Researcher: The target is a bacterial T9SS type A sorting domain-containing protein, and the binder is a nanobody, numbered sequentially along its chain.

Target: MVWKRALSDFGITSVNQINDEIPSGFELKQNYPNPFNPSTSIQFSVQSSRYVSLKVYDVVGREIATLVNNELPAGSYKYDFDGSKLSSGIYFYRLISGSFSEIKKMALIK

Starting design: QVQLVESGGGLVQAGGSLRLSCAASGSISNVPREGWYRQAPGKQRELVAAIIFDIYIHYADSVKGRFTLSRDNAKNTVYLQMNSLKPEDTAVYYCNVKLGGSYWGQGTQVTVSS

Structure prediction before any mutation:
Amino acid sequence: MVWKRALSDFGITSVNQINDEIPSGFELKQNYPNPFNPSTSIQFSVQSSRYVSLKVYDVVGREIATLVNNELPAGSYKYDFDGSKLSSGIYFYRLISGSFSEIKKMALIK
Amino acid sequence: QVQLVESGGGLVQAGGSLRLSCAASGSISNVPREGWYRQAPGKQRELVAAIIFDIYIHYADSVKGRFTLSRDNAKNTVYLQMNSLKPEDTAVYYCNVKLGGSYWGQGTQVTVSS
Repeated sequence: MVWKRALSDFGITSVNQINDEIPSGFELKQNYPNPFNPSTSIQFSVQSSRYVSLKVYDVVGREIATLVNNELPAGSYKYDFDGSKLSSGIYFYRLISGSFSEIKKMALIK
Repeated sequence: QVQLVESGGGLVQAGGSLRLSCAASGSISNVPREGWYRQAPGKQRELVAAIIFDIYIHYADSVKGRFTLSRDNAKNTVYLQMNSLKPEDTAVYYCNVKLGGSYWGQGTQVTVSS
């Protein structure tokens, strides 16, 4: 119970572990649905317990949201992203953990 | 630390073309933003064109269809091809890279006369 408050205290609101299996590697999946209106699911994998950054950027490279910015144990994760307050357009989300870095493009169509 | 050197500015008549170059001191890839801003006297600096994460190119509405941004990865150089230039394009043009912080070149003057 206490660490659930600690996770929300670090700005984690919707990240959920999918299962207990240890992934074969770090991965950032394409969001689904894409295009989305106004919600989409972002899935990613963490091979080893490590600090994880998952952030959203707009079409001019401006950071507009931080979805994950904390240590996560090894596992597979899902974040339900709500774009209801954003304008229709192209957005980018980037996962960084140690030397791993991947970026994906997503389209919000309201 | 990244150093940026602009070149290619100058005086050109309306309807003419210029090609700006921005050479970086090191390899730059997959950064949030790499491109060009401009600032006319008495105005705020505005984004002209930028490569976003090496996967998207953004253009300001005022330059779409006239300006083309490209990158030569082997030379760590970004080019801004400016066609159909108008007096309104007169400004100091600045190369910009966002890599943690923002890095700026010294600027190159573009003057469009007629």

How does the design sit?

Modeller: Every structure and binding effect here is a computed prediction, not a measurement. The nanobody covers a largely hydrophobic patch, formed by the target's strand residues Y57, F92 and I103 and its loop residues V59, V60 and G61.

In the binder's CDR2, I52 lies against that loop and F92. F53 rests on Y57, F92 and I103, I55 on F92 and I103, and Y56 on V59 and F92. The binder's H58 and framework L47 meet V60. In CDR1, P32 sits against the target's G61, and R33 hydrogen-bonds to the backbone of V60.

Researcher: What does F53Q do in CDR2?

Modeller: It is predicted to weaken binding greatly. The phenylalanine ring lies among the target's Y57, F92 and I103, whereas the glutamine mutant has no reliable placement. A flexible, polar amide is probably a poor substitute on that hydrophobic surface.

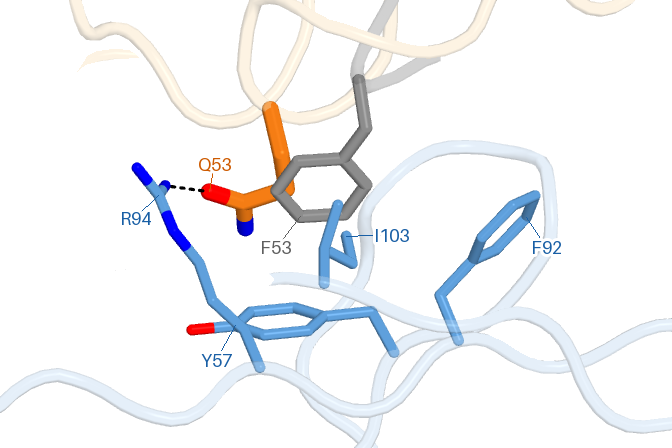
F53Q near the target's Y57, F92 and I103, with the old side chain gray, the new one orange and target residues blue. Only one of the repeated predictions is pictured each time, with dashes for its possible hydrogen bonds; a bond that most other predictions lack is treated as absent in the text.

Researcher: What about F53Y, together with P32Y in CDR1?

Modeller: Computed binding goes down sharply, and the pose becomes uncertain. Position 53 keeps its ring but gains a hydroxyl, while a bulky tyrosine replaces the compact proline beside the target's G61. Either could be responsible.

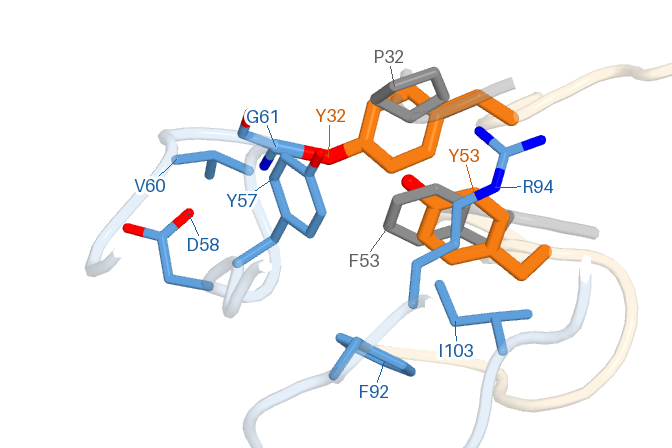
F53Y and P32Y with the target's Y57, G61, F92 and I103.

Researcher: And Y56F, which removes a hydroxyl in CDR2?

Modeller: The calculation strongly disfavors it and gives no dependable pose. The tyrosine contacts the target's V59 and F92, which phenylalanine should also be able to do, so the contacts don't explain the loss.

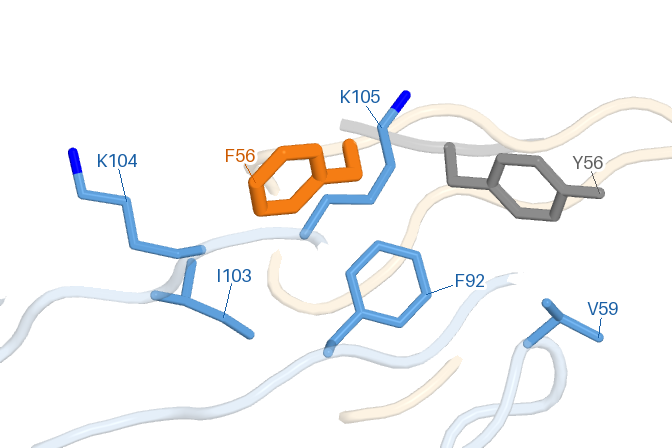
Y56F with the target's V59, F92 and I103.

Researcher: How does K98H fare in CDR3?

Modeller: It is inferior by the score. The lysine only grazes the target's G61, yet with the shorter, mostly neutral histidine the complex cannot be placed confidently. Reach or charge may matter, though so faint a contact says little.

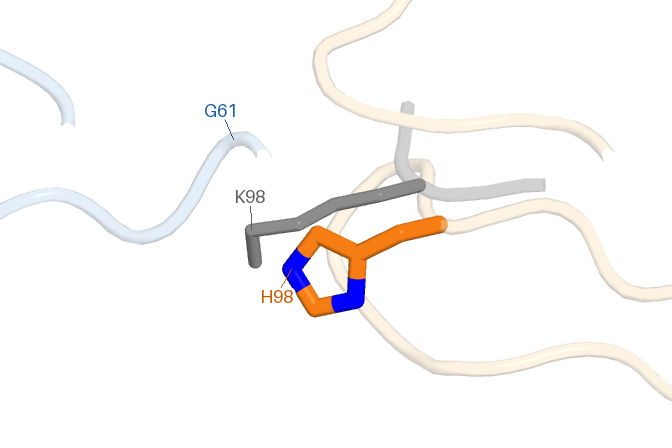
K98H beside the target's G61.

Researcher: Suppose CDR2 takes both F53L and I55Y.

Modeller: The predicted effect is negative, with no trustworthy pose. Both original residues touch the target's F92 and I103. Leucine gives up a flat aromatic face and tyrosine adds bulk nearby, so the pair may fit less well despite staying largely hydrophobic.

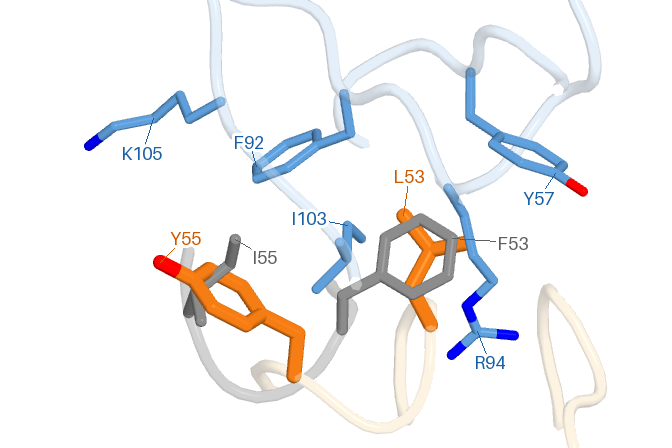
F53L and I55Y with the target's Y57, F92 and I103.

Researcher: What if F53L comes with I52R instead?

Modeller: That is also predicted to weaken binding, and the placement is unresolved. Arginine brings a long, charged side chain to where isoleucine meets the target's V59, V60, G61 and F92. Burying it could be costly, but the lost ring at 53 may contribute too.

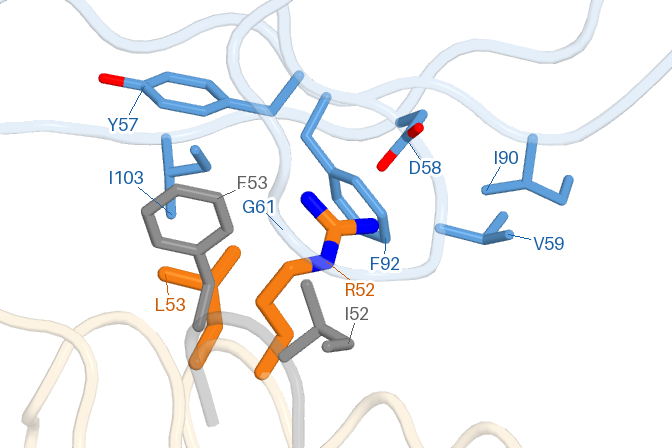
F53L and I52R laid onto the earlier design's pose, with the target's Y57, V59, G61 and F92.

Researcher: What happens with N30Q in CDR1 and I52T in CDR2?

Modeller: Computed binding goes up, and this mutant becomes the incumbent. N30 only skims the target's R94, S101 and I103, while the longer glutamine settles against I103. T52 gives up isoleucine's contacts with V60 and G61, keeps V59 and F92, and adds a hydrogen bond to the V59 backbone. Threonine plausibly suits a loop edge by offering both a methyl and a hydroxyl, although the credit can't be divided between the mutations.

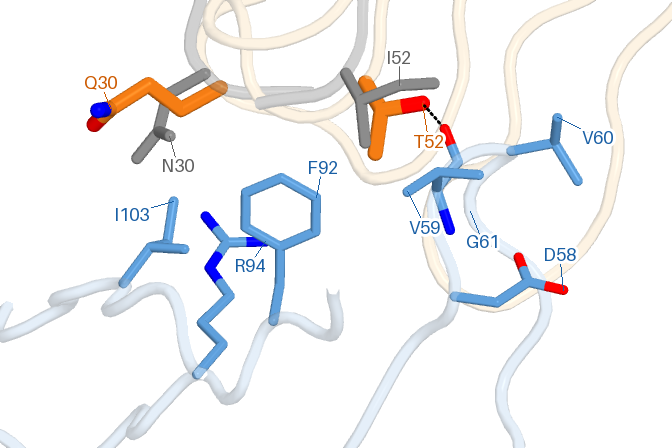
I52T and N30Q with the target's V59, F92, R94 and I103.

Researcher: From there, what do Q30D and T52W give?

Modeller: The mutant is far inferior by the score and lacks a credible pose. Tryptophan is much larger than threonine and has no hydroxyl to offer the target's V59 backbone. Aspartate puts a short, charged group where glutamine meets I103. Both are plausible liabilities.

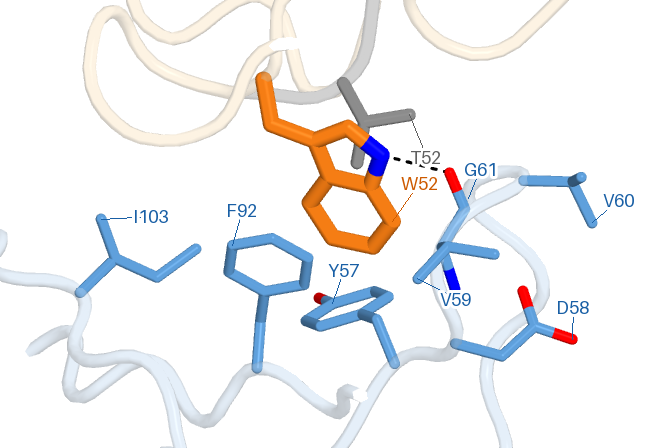
T52W with the target's V59, V60, G61 and F92.

Researcher: How about P32Q with F53S?

Modeller: The predicted effect is strongly negative, and no pose stands out. In the incumbent, P32 touches the target's Y57 and G61, and F53 covers Y57, F92 and I103. Two polar replacements probably leave this surface poorly covered, in keeping with F53Q.

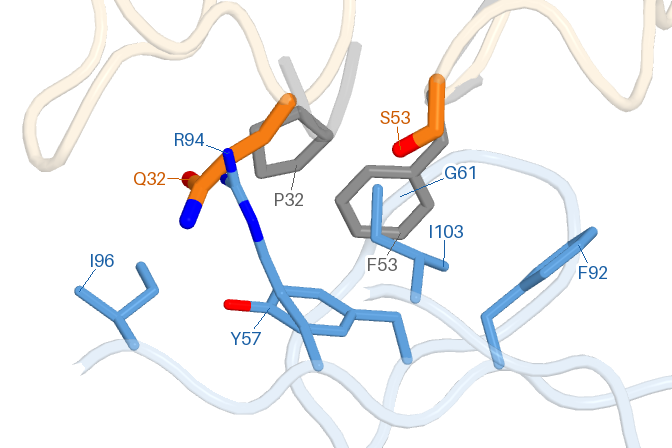
F53S and P32Q laid onto the earlier design's pose, with the target's Y57, G61, F92 and I103.

Researcher: And restoring isoleucine with T52I, alongside K98R?

Modeller: The calculation disfavors that. Isoleucine contacts the target's V59, V60 and F92, but the hydrogen bond to V59 disappears. R98 brushes G61, where lysine brushes both G61 and E63. The binder's Q30 also leaves the target's I103, and P32 leaves Y57. This fits a useful role for the threonine hydroxyl, though K98R clouds the comparison.

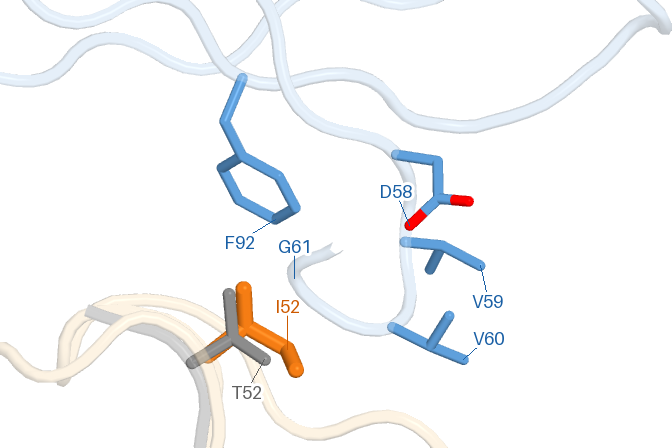
T52I with the target's V59, V60, G61 and F92.

Researcher: What does Q30L do by itself?

Modeller: Computed binding drops steeply, and the pose is in doubt. Glutamine rests on the target's I103, which would seem a reasonable neighbor for leucine, so that contact offers no explanation.

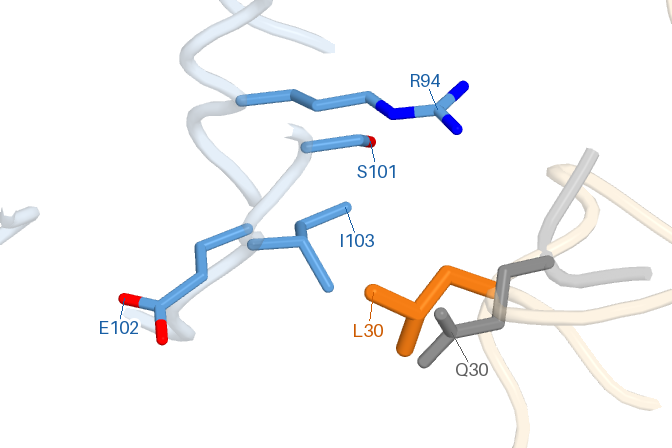
Q30L with the target's R94, S101 and I103.

Researcher: What about combining P32L and Y56F?

Modeller: The pair is predicted to weaken binding considerably, leaving no reliable pose. It alters the residues facing the target's Y57 and G61 on one side and V59 and F92 on the other. Y56F alone is already strongly disfavored in the starting design, so we learn little about leucine at 32.

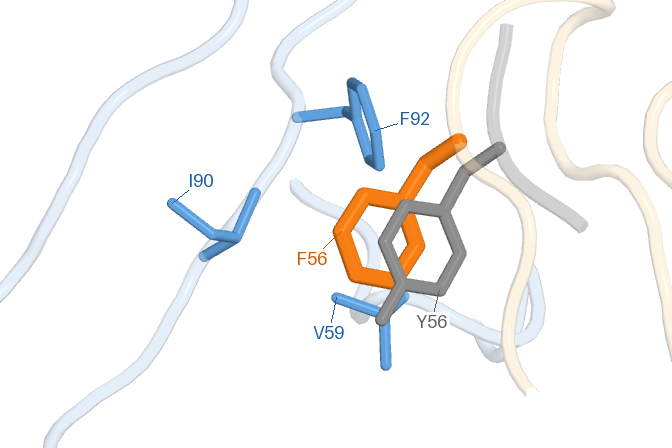
Y56F with the target's V59, I90 and F92.

Researcher: And Q30L paired with P32I?

Modeller: This mutant is superior by the score and becomes the incumbent. Position 30 trades the target's I103 for I96, and its backbone hydrogen-bonds to R94. I32 keeps proline's partners, Y57 and G61. Elsewhere, the binder's K98 gains a hydrogen bond to the G61 backbone, while L47 loses touch with V60.

Since Q30L alone is strongly disfavored, P32I makes the difference when leucine is present. Replacing the rigid proline may let CDR1 rearrange while keeping a nonpolar group on the target's Y57. We can't tell how P32I would fare alone.

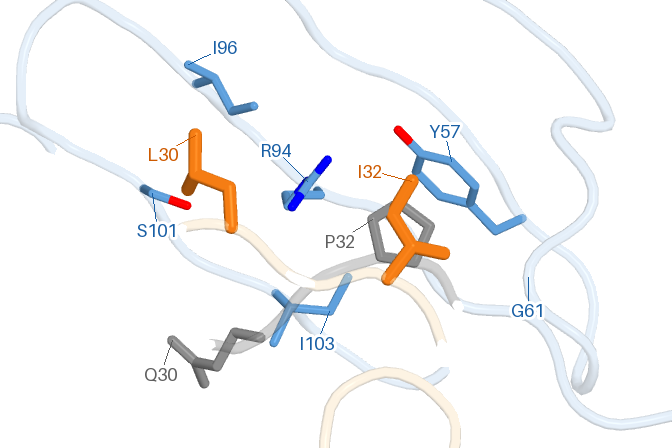
P32I and Q30L with the target's Y57, G61, R94 and I96.

Researcher: What follows from R33A in CDR1?

Modeller: It is predicted to strengthen binding, and it joins the incumbent. Arginine's hydrogen bond to the target's V60 backbone goes, and alanine makes only glancing contact with V60 and G61. The binder's K98 loses its bond to G61 too. However, the binder's L47 and A50 now lie against V60, and Y56 reaches the target's I90. Removing a long side chain apparently lets the surfaces nestle together, which may outweigh the lost hydrogen bonds.

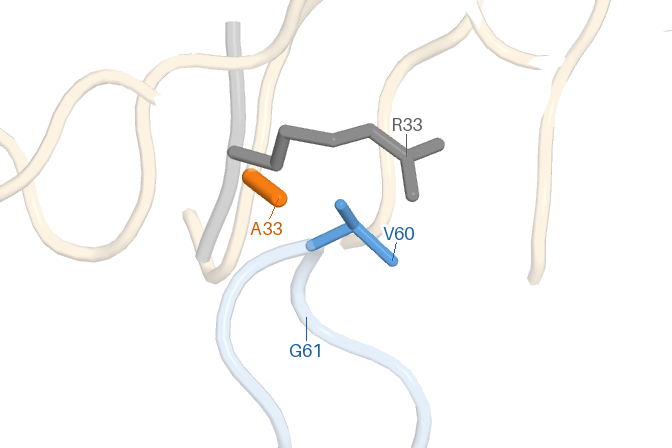
R33A beside the target's V60 and G61.

Researcher: How do F53Y and Y56R do on that background?

Modeller: They are heavily disfavored by the calculation, with an uncertain pose. F53 now contacts the target's Y57, F92, R94 and I103, and Y56 covers V59, I90 and F92. Adding a hydroxyl at one site and a charge at the other probably suits this mostly nonpolar face badly.

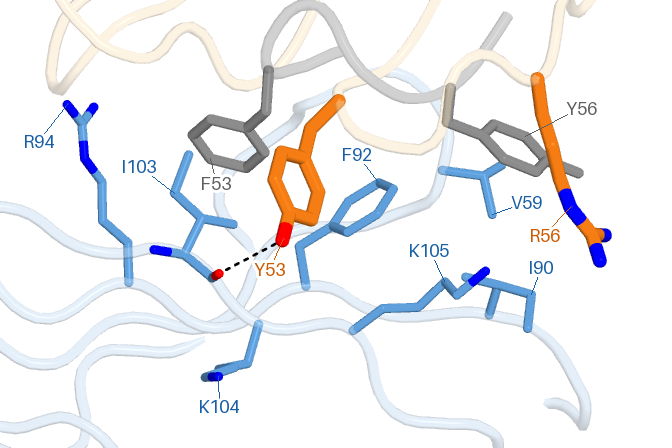
F53Y and Y56R with the target's V59, I90, F92, R94 and I103.

Researcher: What about T52F with I55Q?

Modeller: Computed binding falls a long way, and the mutant has no convincing placement. Phenylalanine removes the hydroxyl next to the target's V59 backbone and may crowd the loop. Glutamine makes the contact with F92 more polar. Their effects can't be separated.

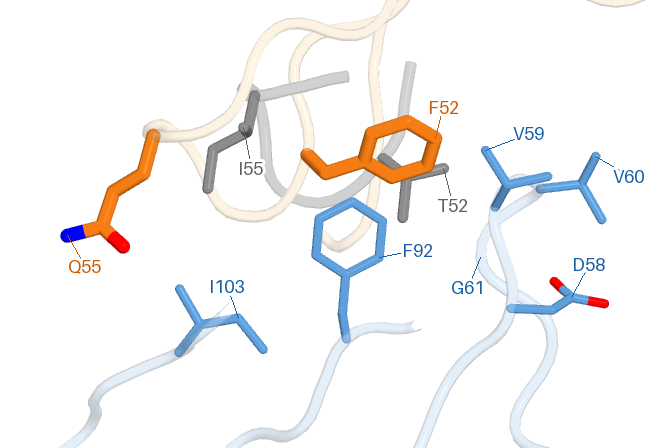
T52F and I55Q with the target's V59, V60, G61 and F92.

Researcher: And A33D with K98N?

Modeller: The predicted effect is large and negative, again without a secure pose. Aspartate puts a negative charge near the target's V60 and G61, possibly facing backbone carbonyls. Asparagine may be too short to replace lysine, which lies against G61 in the incumbent.

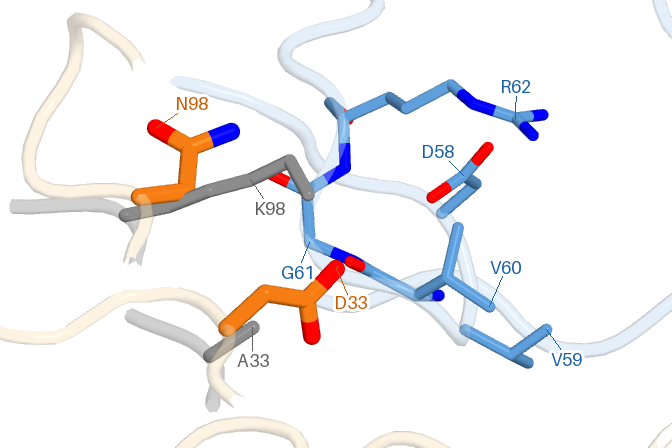
K98N and A33D laid onto the earlier design's pose, with the target's D58, V60, G61 and R62.

Researcher: What do L30W and I32E do in CDR1?

Modeller: Together they are predicted to weaken binding markedly. Position 30 loses its backbone hydrogen bond to the target's R94, and tryptophan merely skims R94 and S101. Glutamate hardly reaches Y57 and G61, where isoleucine sits snugly, and the binder's H58 comes away from V60. Bulk and charge may together displace CDR1.

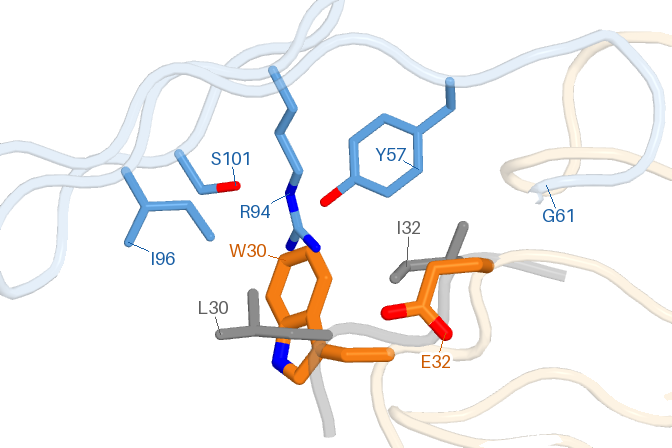
I32E and L30W with the target's Y57, G61, R94 and S101.

Researcher: Which design comes out best overall?

Modeller: The one carrying N30L, P32I, R33A and I52T relative to the start. It is predicted to bind far better, and its modelled interface is confident.

Final design: QVQLVESGGGLVQAGGSLRLSCAASGSISLVIAEGWYRQAPGKQRELVAAITFDIYIHYADSVKGRFTLSRDNAKNTVYLQMNSLKPEDTAVYYCNVKLGGSYWGQGTQVTVSS

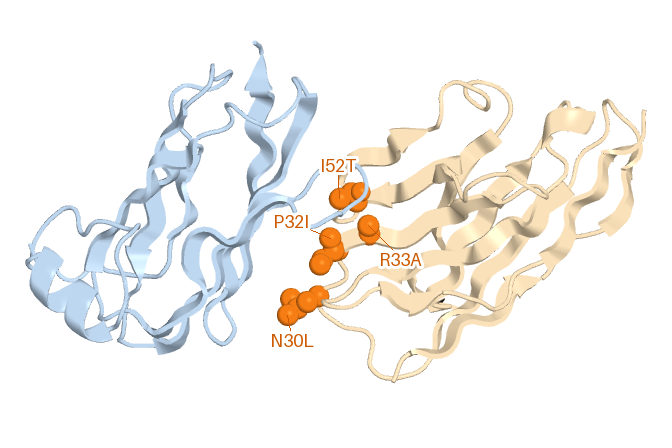
The final complex, with the target pale blue, the binder pale orange and side chains that differ from the start as orange spheres.

Researcher: So what does this target want from a binder?

Modeller: The predictions favor hydrophobic cover from CDR2 around the target's F92: phenylalanine at binder position 53, isoleucine at 55 and tyrosine, hydroxyl included, at 56. Single mutations support the choices at 53 and 56, while 55 changes only in pairs.

Along the target's V59 to G61 loop, they favor a small hydrogen-bonding threonine at 52 and alanine at 33, with the binder's L47, A50 and H58 meeting V60 and K98 resting on G61. In CDR1, they favor leucine at 30 together with isoleucine at 32, which bring the backbone to the target's R94 and a nonpolar side chain to Y57.

They argue against polar replacements at 53, phenylalanine at 56, histidine at 98, and leucine at 30 while proline remains at 32. On the weaker evidence of paired mutations, also avoid bulky residues at 52, acidic ones at 30, 32 or 33, and added charge on the hydrophobic face of CDR2.